Student: This site on a Chloroflexales octanoyltransferase mixes an exposed strand and small hydrophobic patches with many charged side chains. How does a 63-residue minibinder satisfy backbone, grease and charge at once?

The target is: MRTLTVHYLGQIAYTAAWDIQRQLAAERSRGQIGDTLLLLEHPPTITLGNKARPDHVLASPAELAARGVAVVQSDRGGEVTYHAPGQLVAYPIFKLSQHGSDVGRYVRGLEESVIRVLAGYGLVGERVAGLTGVWVRNGAAKICAIGVKLSASGVTTHGLALNVDPDLSGFDLIVPCGITDRSVTSLAFELGQAPALAEVAERLIAQIGEVFALEPRVEALAM

The starting binder is: MTKKEYVLEAFKEAAENGEEANIDYDPDKDPESLKFSEEEWEALKELVKDDDLDDKLSILVNI

In silico complex, binder last:
Amino acid sequence: MRTLTVHYLGQIAYTAAWDIQRQLAAERSRGQIGDTLLLLEHPPTITLGNKARPDHVLASPAELAARGVAVVQSDRGGEVTYHAPGQLVAYPIFKLSQHGSDVGRYVRGLEESVIRVLAGYGLVGERVAGLTGVWVRNGAAKICAIGVKLSASGVTTHGLALNVDPDLSGFDLIVPCGITDRSVTSLAFELGQAPALAEVAERLIAQIGEVFALEPRVEALAM
Amino acid sequence: MTKKEYVLEAFKEAAENGEEANIDYDPDKDPESLKFSEEEWEALKELVKDDDLDDKLSILVNI
């Protein structure tokens, strides 16, 4: 079974992690490294994907600055999302030719990995057709955002963000409140207390390993 | 034209012109799995020898 190299990056700025992803993706494309998984948290950051609309950011530039929230135009798929401490971010740097060369299957594999983590906590994670990410309570609340990019050489970047215990009020800065039957949630909210982020990370690594048939190996990132 | 054929043609044209191509794929809406052969990946890899160009030609997955 092929190795999955896992790096814990701690809390790291979105743009710094993005630079690391681009470097690793280039190395993966050249066959210089194997499949790699980055695990991290971001400081409070709004990111804008390729489908983001200007009116998806509800807060003014002044309000964002006062709250210390960075805004970054990203090259991932999707719309606007929010990152903050307590959200477990996972960025797989995979060569898709080793995973059936199927873009849809890759995304379904990310969803399945998160669904299996949720099941280990007694939660029923769901896919909702036409909506991104992983949901709970029969599609009422999003617990994990997914947005990815696949390069022409078949290497993935970006990935998923699983809400463990972030301050969910930050999501009020980006999503219109007009859709009252769908919300954002976290493991802390659904379980009544937060599991340790490190514990959730270990479970996610294990489930990604099972779903993608990889053997995880935690290593220090060489800078 | 299938989604795959569209992607391959768009990447080839953008690479020849030194342009970006960012193609949306939605596995819920697109009728065919977007799956590439080893030969197709090798052709794309040869097309995008420059890492900058490889990053500019992409398939973006989300709704």

Tutor: Each candidate makes swaps in the parent sequence, the best binder so far, and is compared with it. Every structure and effect here comes from a computed prediction, not a measurement.

Student: With F36L and V61L, would the binder hold the target more firmly?

Tutor: No, less firmly, the prediction says. Binder Leu36 keeps its backbone bond to target Ser101. Binder Leu61 still touches target Val107 and Val148 and adds Val103, but loses valine's backbone pairing with Val148. A β-branched residue may suit this strand better, though neither swap is tested alone.

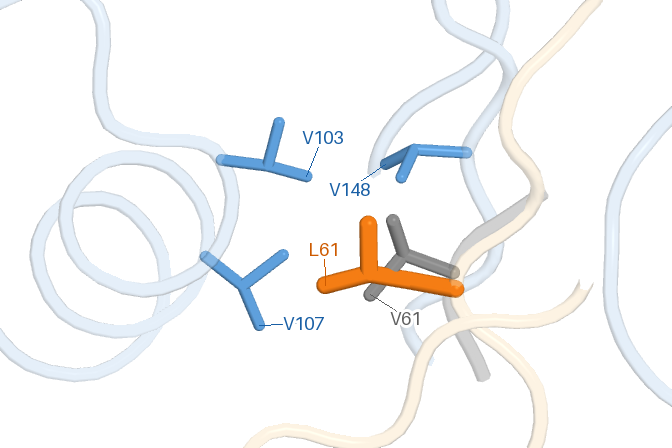
V61L beside target Val103, Val107 and Val148, with the old side chain gray, the new one orange and target residues blue. Throughout, dashed lines are the polar contacts of just the one model drawn; the discussion ignores those that don't recur across predictions.

Student: Gain, loss or no change from D54S, I59H and I63R?

Tutor: A large predicted loss. In the parent, Asp54 hydrogen-bonds to target Ala152 and Ser153, Ile59 lies against target Val103 and Leu150, and Ile63 against target Gly130 to Thr132. The candidate cannot be placed reliably, so blaming polar groups on hydrophobic surface is only a guess.

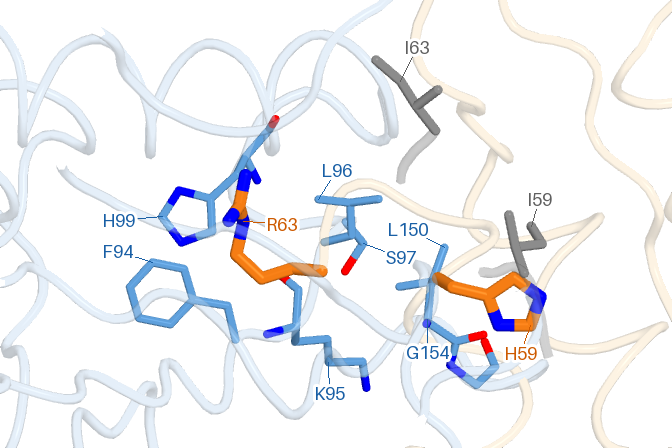
I59H and I63R laid onto the parent's pose, with target residues including Leu96, Leu150 and Ser151.

Student: Would K45E with I63S bind any differently from the parent sequence?

Tutor: Yes, more strongly by prediction, and both carry forward. Binder Lys45 sits near target Lys95, and glutamate turns that repulsion into a salt bridge while also touching target Ser153. Binder Ser63 trades isoleucine's packing for a backbone hydrogen bond to target Thr132. The charge reversal is a plausible cause, but the credit cannot be divided.

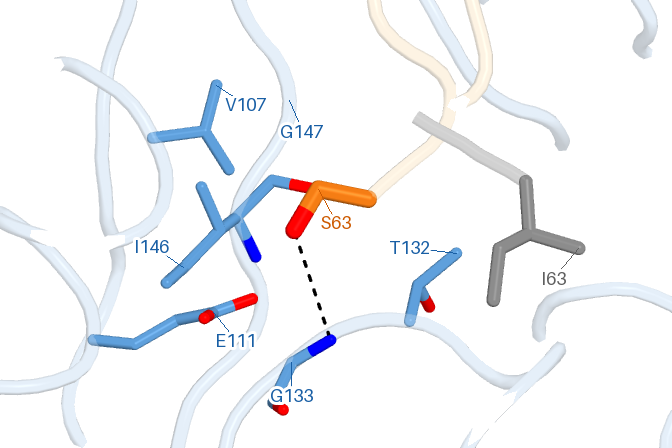
I63S, with the old binder laid onto the new pose, near target Val107, Thr132 and Ile146.

Student: What is the verdict on D54M?

Tutor: Unfavourable; predicted binding goes down. Binder Asp54 hydrogen-bonds to target Ser151 and Ser153 and to the backbone of Ala152 and Ser153. Methionine touches target Ala26, Ser29 and Ser153, which apparently cannot repay the lost polar network.

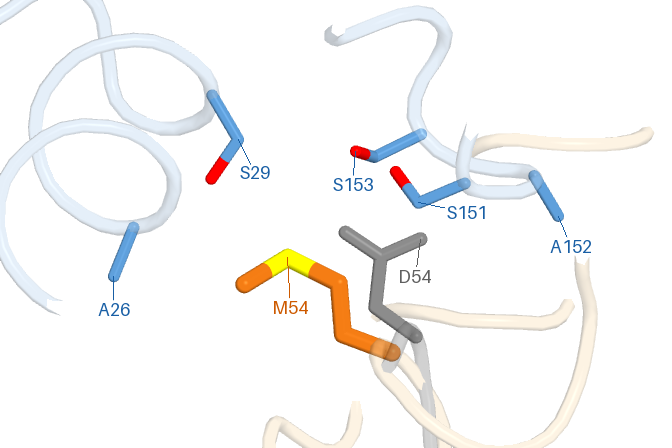
D54M among target Ala26, Ser29, Ser151, Ala152 and Ser153.

Student: Would F11W, D24E and L60E give a firmer hold?

Tutor: No, the modelled hold is about as firm, so the parent stays. Binder Trp11 rests on target Ala152 as phenylalanine does. Binder Glu24 exchanges a hydrogen bond to target Asn50 for a salt bridge with Lys51, while binder Glu60 bonds to that asparagine but loses leucine's contact with target Lys149. These trades may cancel.

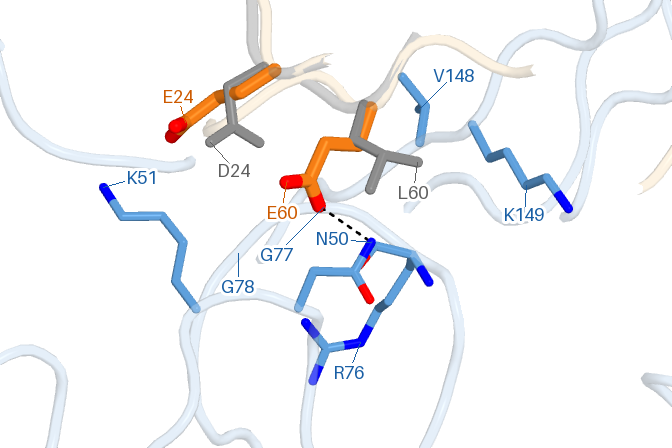
L60E and D24E near target Asn50, Lys51, Gly77 and Lys149.

Student: Gain, loss or no change from L34F and D55R?

Tutor: A large computed loss. Binder Phe34 still touches target Val103 but loses the backbone pairing with it. Binder Arg55 reaches target Arg22 and removes a repulsion with Asp75, yet gives up aspartate's salt bridge to target Lys149. Either lost bond could matter, as could placing a positive charge among others.

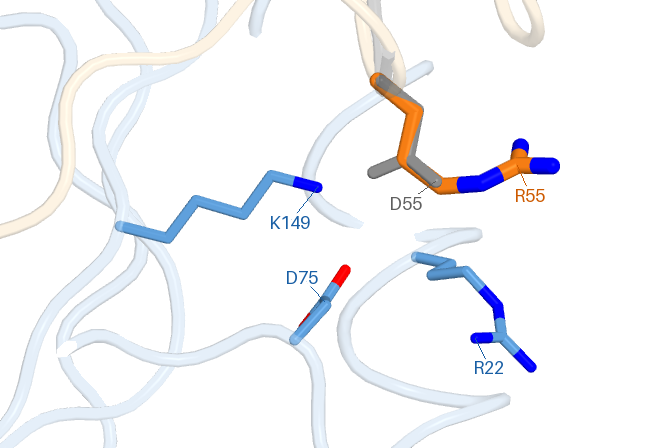
D55R with target Arg22, Asp75 and Lys149.

Student: Would F36Y change binding at all?

Tutor: Yes, it is predicted to weaken. Binder residue 36 keeps its backbone bond to target Ser101, and the only loss is binder Trp41's contact with target Leu96. The contacts don't really explain the hydroxyl's cost.

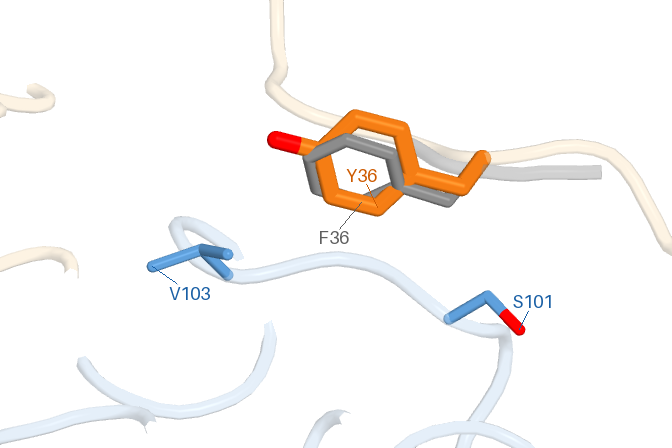
F36Y beside target Ser101 and Val103.

Student: How would you judge D28E with L57V?

Tutor: Very unfavourable; expected binding falls sharply. Binder Glu28 keeps the salt bridge to target Arg108, but loses aspartate's hydrogen bond to the Gly130 backbone and approaches the target's negative Glu111. Binder Val57 retains leucine's contacts with target Ala152, though binder Ile59 leaves target Val103. The longer acid may overshoot, but it isn't tested alone.

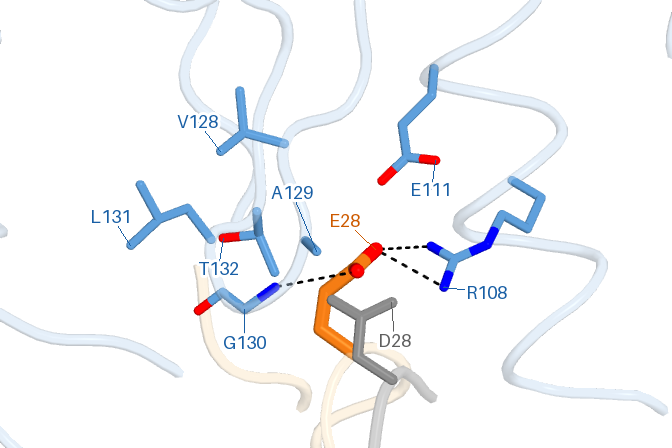
D28E near target Arg108, Glu111, Ala129 and Gly130.

Student: Would K35S, D54E and S63V tighten the grip?

Tutor: No, the predicted grip loosens. Binder Ser35 gains a hydrogen bond to the target's Ser101 backbone, and binder Val63 packs along target Gly130 to Thr132 instead of hydrogen-bonding there. Binder Glu54 still reaches target Ser151 and Ser153 but loses the bonds to that loop's backbone. As with methionine, this suggests aspartate fits best, though three swaps blur the cause.

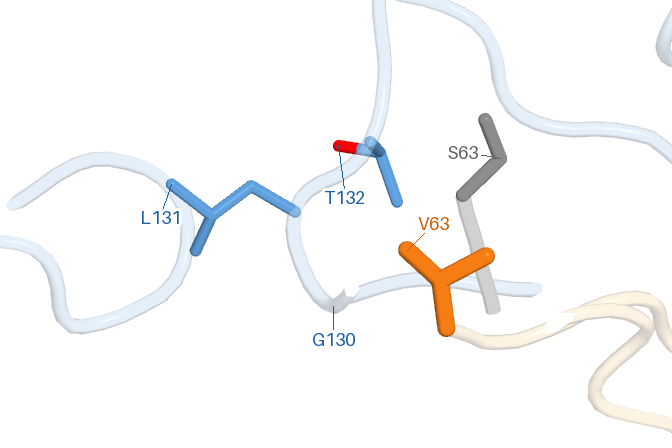
S63V, with the old binder laid onto the new pose, beside target Gly130, Leu131 and Thr132.

Student: Gain, loss or no change from W41V?

Tutor: A predicted gain, and it joins the parent sequence. Binder Trp41 contacts target Leu96, Ser97, Ser101, Ser153 and Gly154, with a hydrogen bond to Ser101, whereas valine only grazes Ser97 and Ser101. Binder Asp54 gains a bond to target Ser29, but contacts mostly shrink, so they don't explain the result. Perhaps the bulky ring crowds this spot.

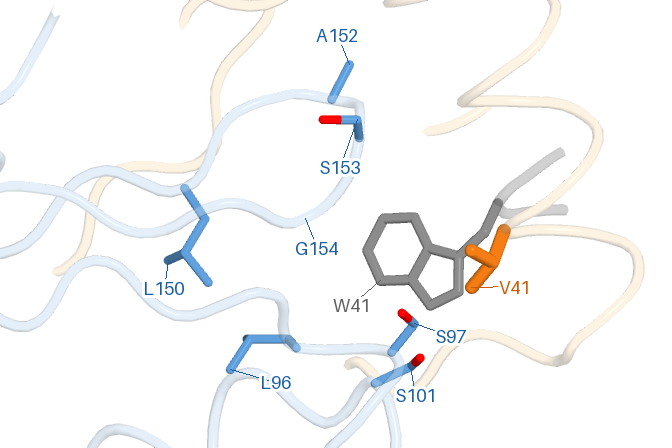
W41V near target Leu96, Ser97, Ser101 and Ser153.

Student: Would L57Y bind any differently?

Tutor: Yes, more weakly, as modelled. Binder Tyr57 keeps the backbone pairing with target Ala152 but loses leucine's packing against it, and binder Asp54 lets go of target Ser29. An aromatic ring probably fits that small surface less well.

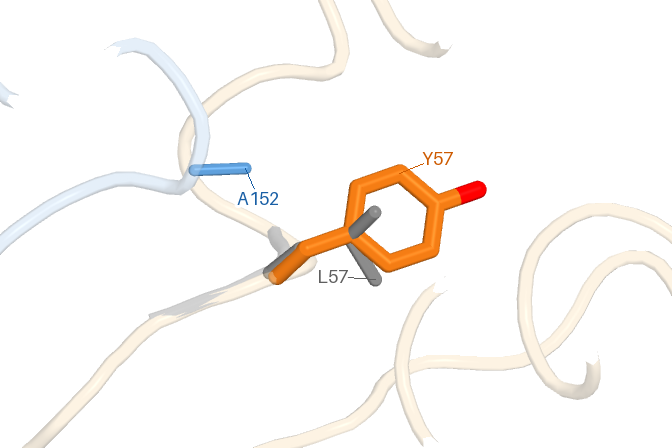
L57Y beside target Ala152.

Student: What verdict do T2S, D24I and N62G get?

Tutor: Favourable; predicted binding goes up, and all three are kept. Binder residue 2 has no lasting target contact either way. Binder Ile24 leans on target Lys51 instead of bonding to Asn50. Where binder Asn62 only skims the surface, glycine makes a backbone hydrogen bond to target Lys51, and binder Ser63 now pairs with the backbone of target Glu79. Glycine's flexibility may let the tail settle.

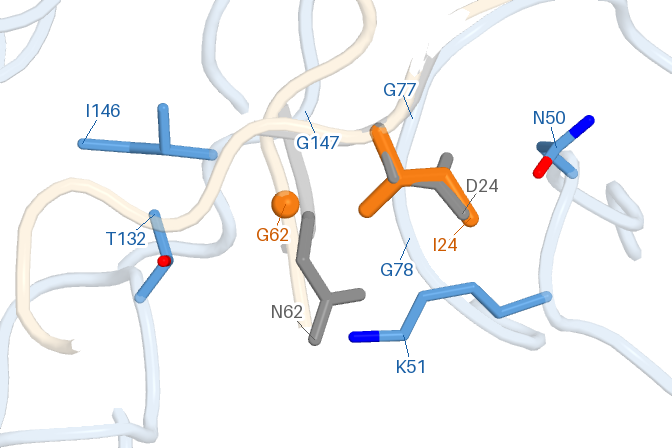
N62G and D24I near target Asn50, Lys51, Gly77, Gly78 and Thr132.

Student: With I24E and V48G, would the binder hold on more firmly?

Tutor: No, about as firmly in the prediction, so neither is kept. Binder Glu24 still touches target Lys51 and adds a hydrogen bond to Asn50, while binder Gly48 loses most of valine's contact with target Ala152 and Ser153. Both positions may be tolerant, or the effects may offset.

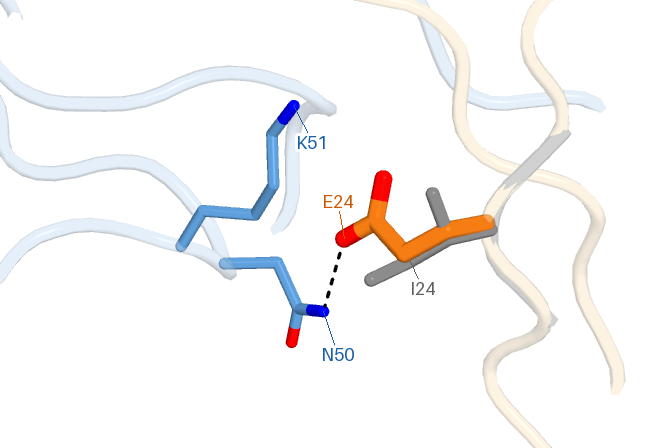
I24E with target Asn50 and Lys51.

Student: Gain, loss or no change from K35V, S58Y and S63H?

Tutor: A predicted loss. Binder residues 35 and 58 still touch target Asp102 and Lys149, respectively. Binder His63 reaches target Ile179 but loses serine's hydrogen bonds to the backbone of target Glu79 and Thr132. That may be the cost, although binder Leu57 also loses its packing against target Ala152.

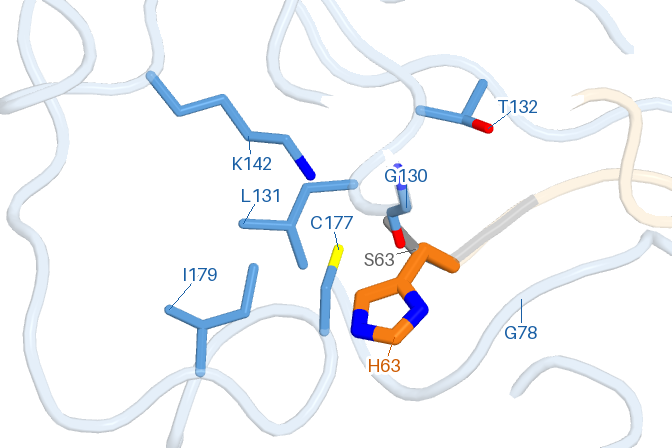
S63H near target Leu131, Thr132 and Ile179.

Student: Would P27W with G62W make any difference?

Tutor: Yes, computed binding is far weaker. Binder Trp27 spreads beyond target Arg108 to Val107, Leu131 and Thr132, and binder Trp62 covers target Lys51, Gly78 and Glu79. But the binder loses Asp28's salt bridge to target Arg108 and its tail's backbone bonds to target Lys51 and Glu79. The added bulk seems to displace more valuable polar contacts.

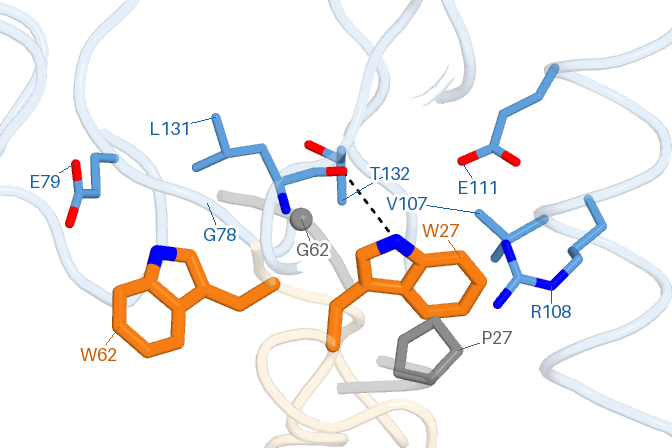
P27W and G62W among target Gly78, Glu79, Val107, Arg108, Leu131 and Thr132.

Student: And your verdict on G62N?

Tutor: Unfavourable; predicted binding drops. Restoring asparagine removes the tail's backbone bonds to target Lys51 and Glu79, along with packing by binder Ile24 and Ile59 against target Lys51 and Leu150, respectively. This lone reversal shows that binder Gly62 itself contributes, probably through the backbone shape it allows.

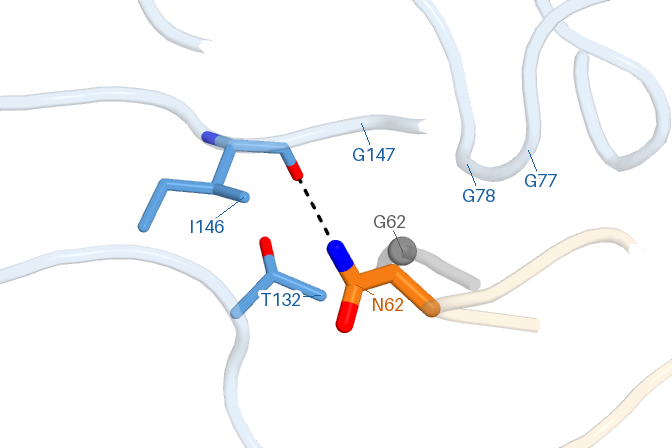
G62N near target Gly77, Gly78 and Thr132.

Student: Would S58G make the hold firmer?

Tutor: No, the expected hold is about the same, and the parent stays. Binder Ser58 rests against target Lys149, while glycine only brushes Lys149 and Leu150, so the serine side chain seems to add little.

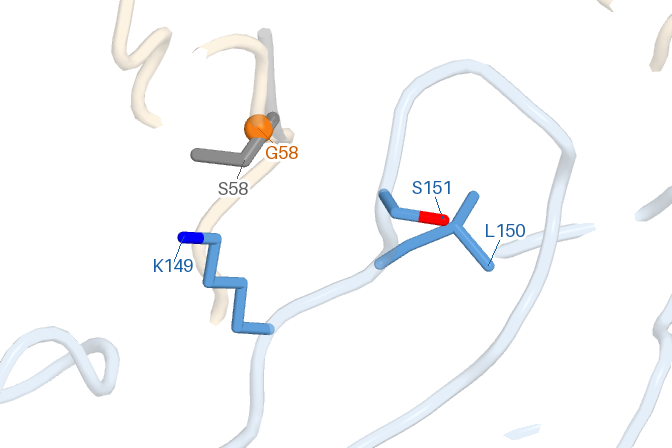
S58G beside target Lys149, Leu150 and Ser151.

Student: Which design comes out best overall?

Tutor: The one carrying T2S, D24I, W41V, K45E, N62G and I63S. It is predicted to bind far better than the start, with a confidently modelled interface.

Its sequence is: MSKKEYVLEAFKEAAENGEEANIIYDPDKDPESLKFSEEEVEALEELVKDDDLDDKLSILVGS

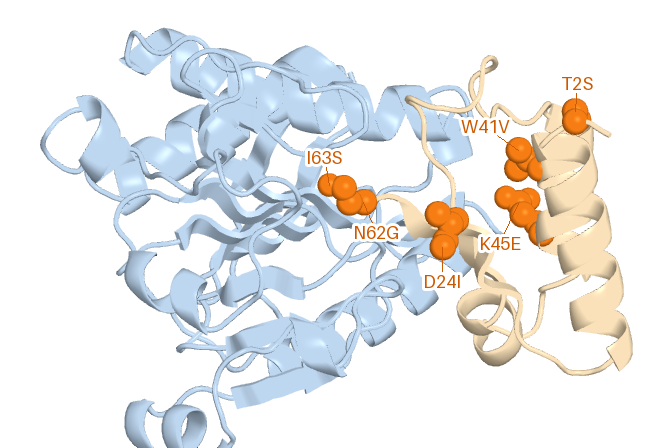
The whole final complex, with the target pale blue, the binder pale orange and side chains that differ from the start as orange spheres.

Student: So what does this target want from a binder?

Tutor: The predictions favor backbone pairing supported by aliphatic side chains: binder Leu57, Ile59 and Val61 along target Ala152, Leu150 and Val148. Binder Leu34 and Phe36 add backbone bonds to target Val103 and Ser101.

They also favor acids facing the target's positive charges, with binder Asp28, Glu45, Asp51 and Asp55 meeting target Arg108, Lys95, Arg30 and Lys149. A short aspartate at binder position 54 suits the target's Ser151 to Ser153 turn. Smaller residues do well elsewhere in the binder: valine at 41, and a Gly62 and Ser63 tail whose backbone reaches target Lys51 and Glu79. Binder position 24 appears more forgiving.

They disfavor tyrosine at binder positions 36 and 57, methionine at 54 and asparagine at 62. Less certainly, since those swaps come in groups, they argue against longer acids at 28 and 54, a positive charge at 55, and bulk that buys contact area at the price of backbone hydrogen bonds.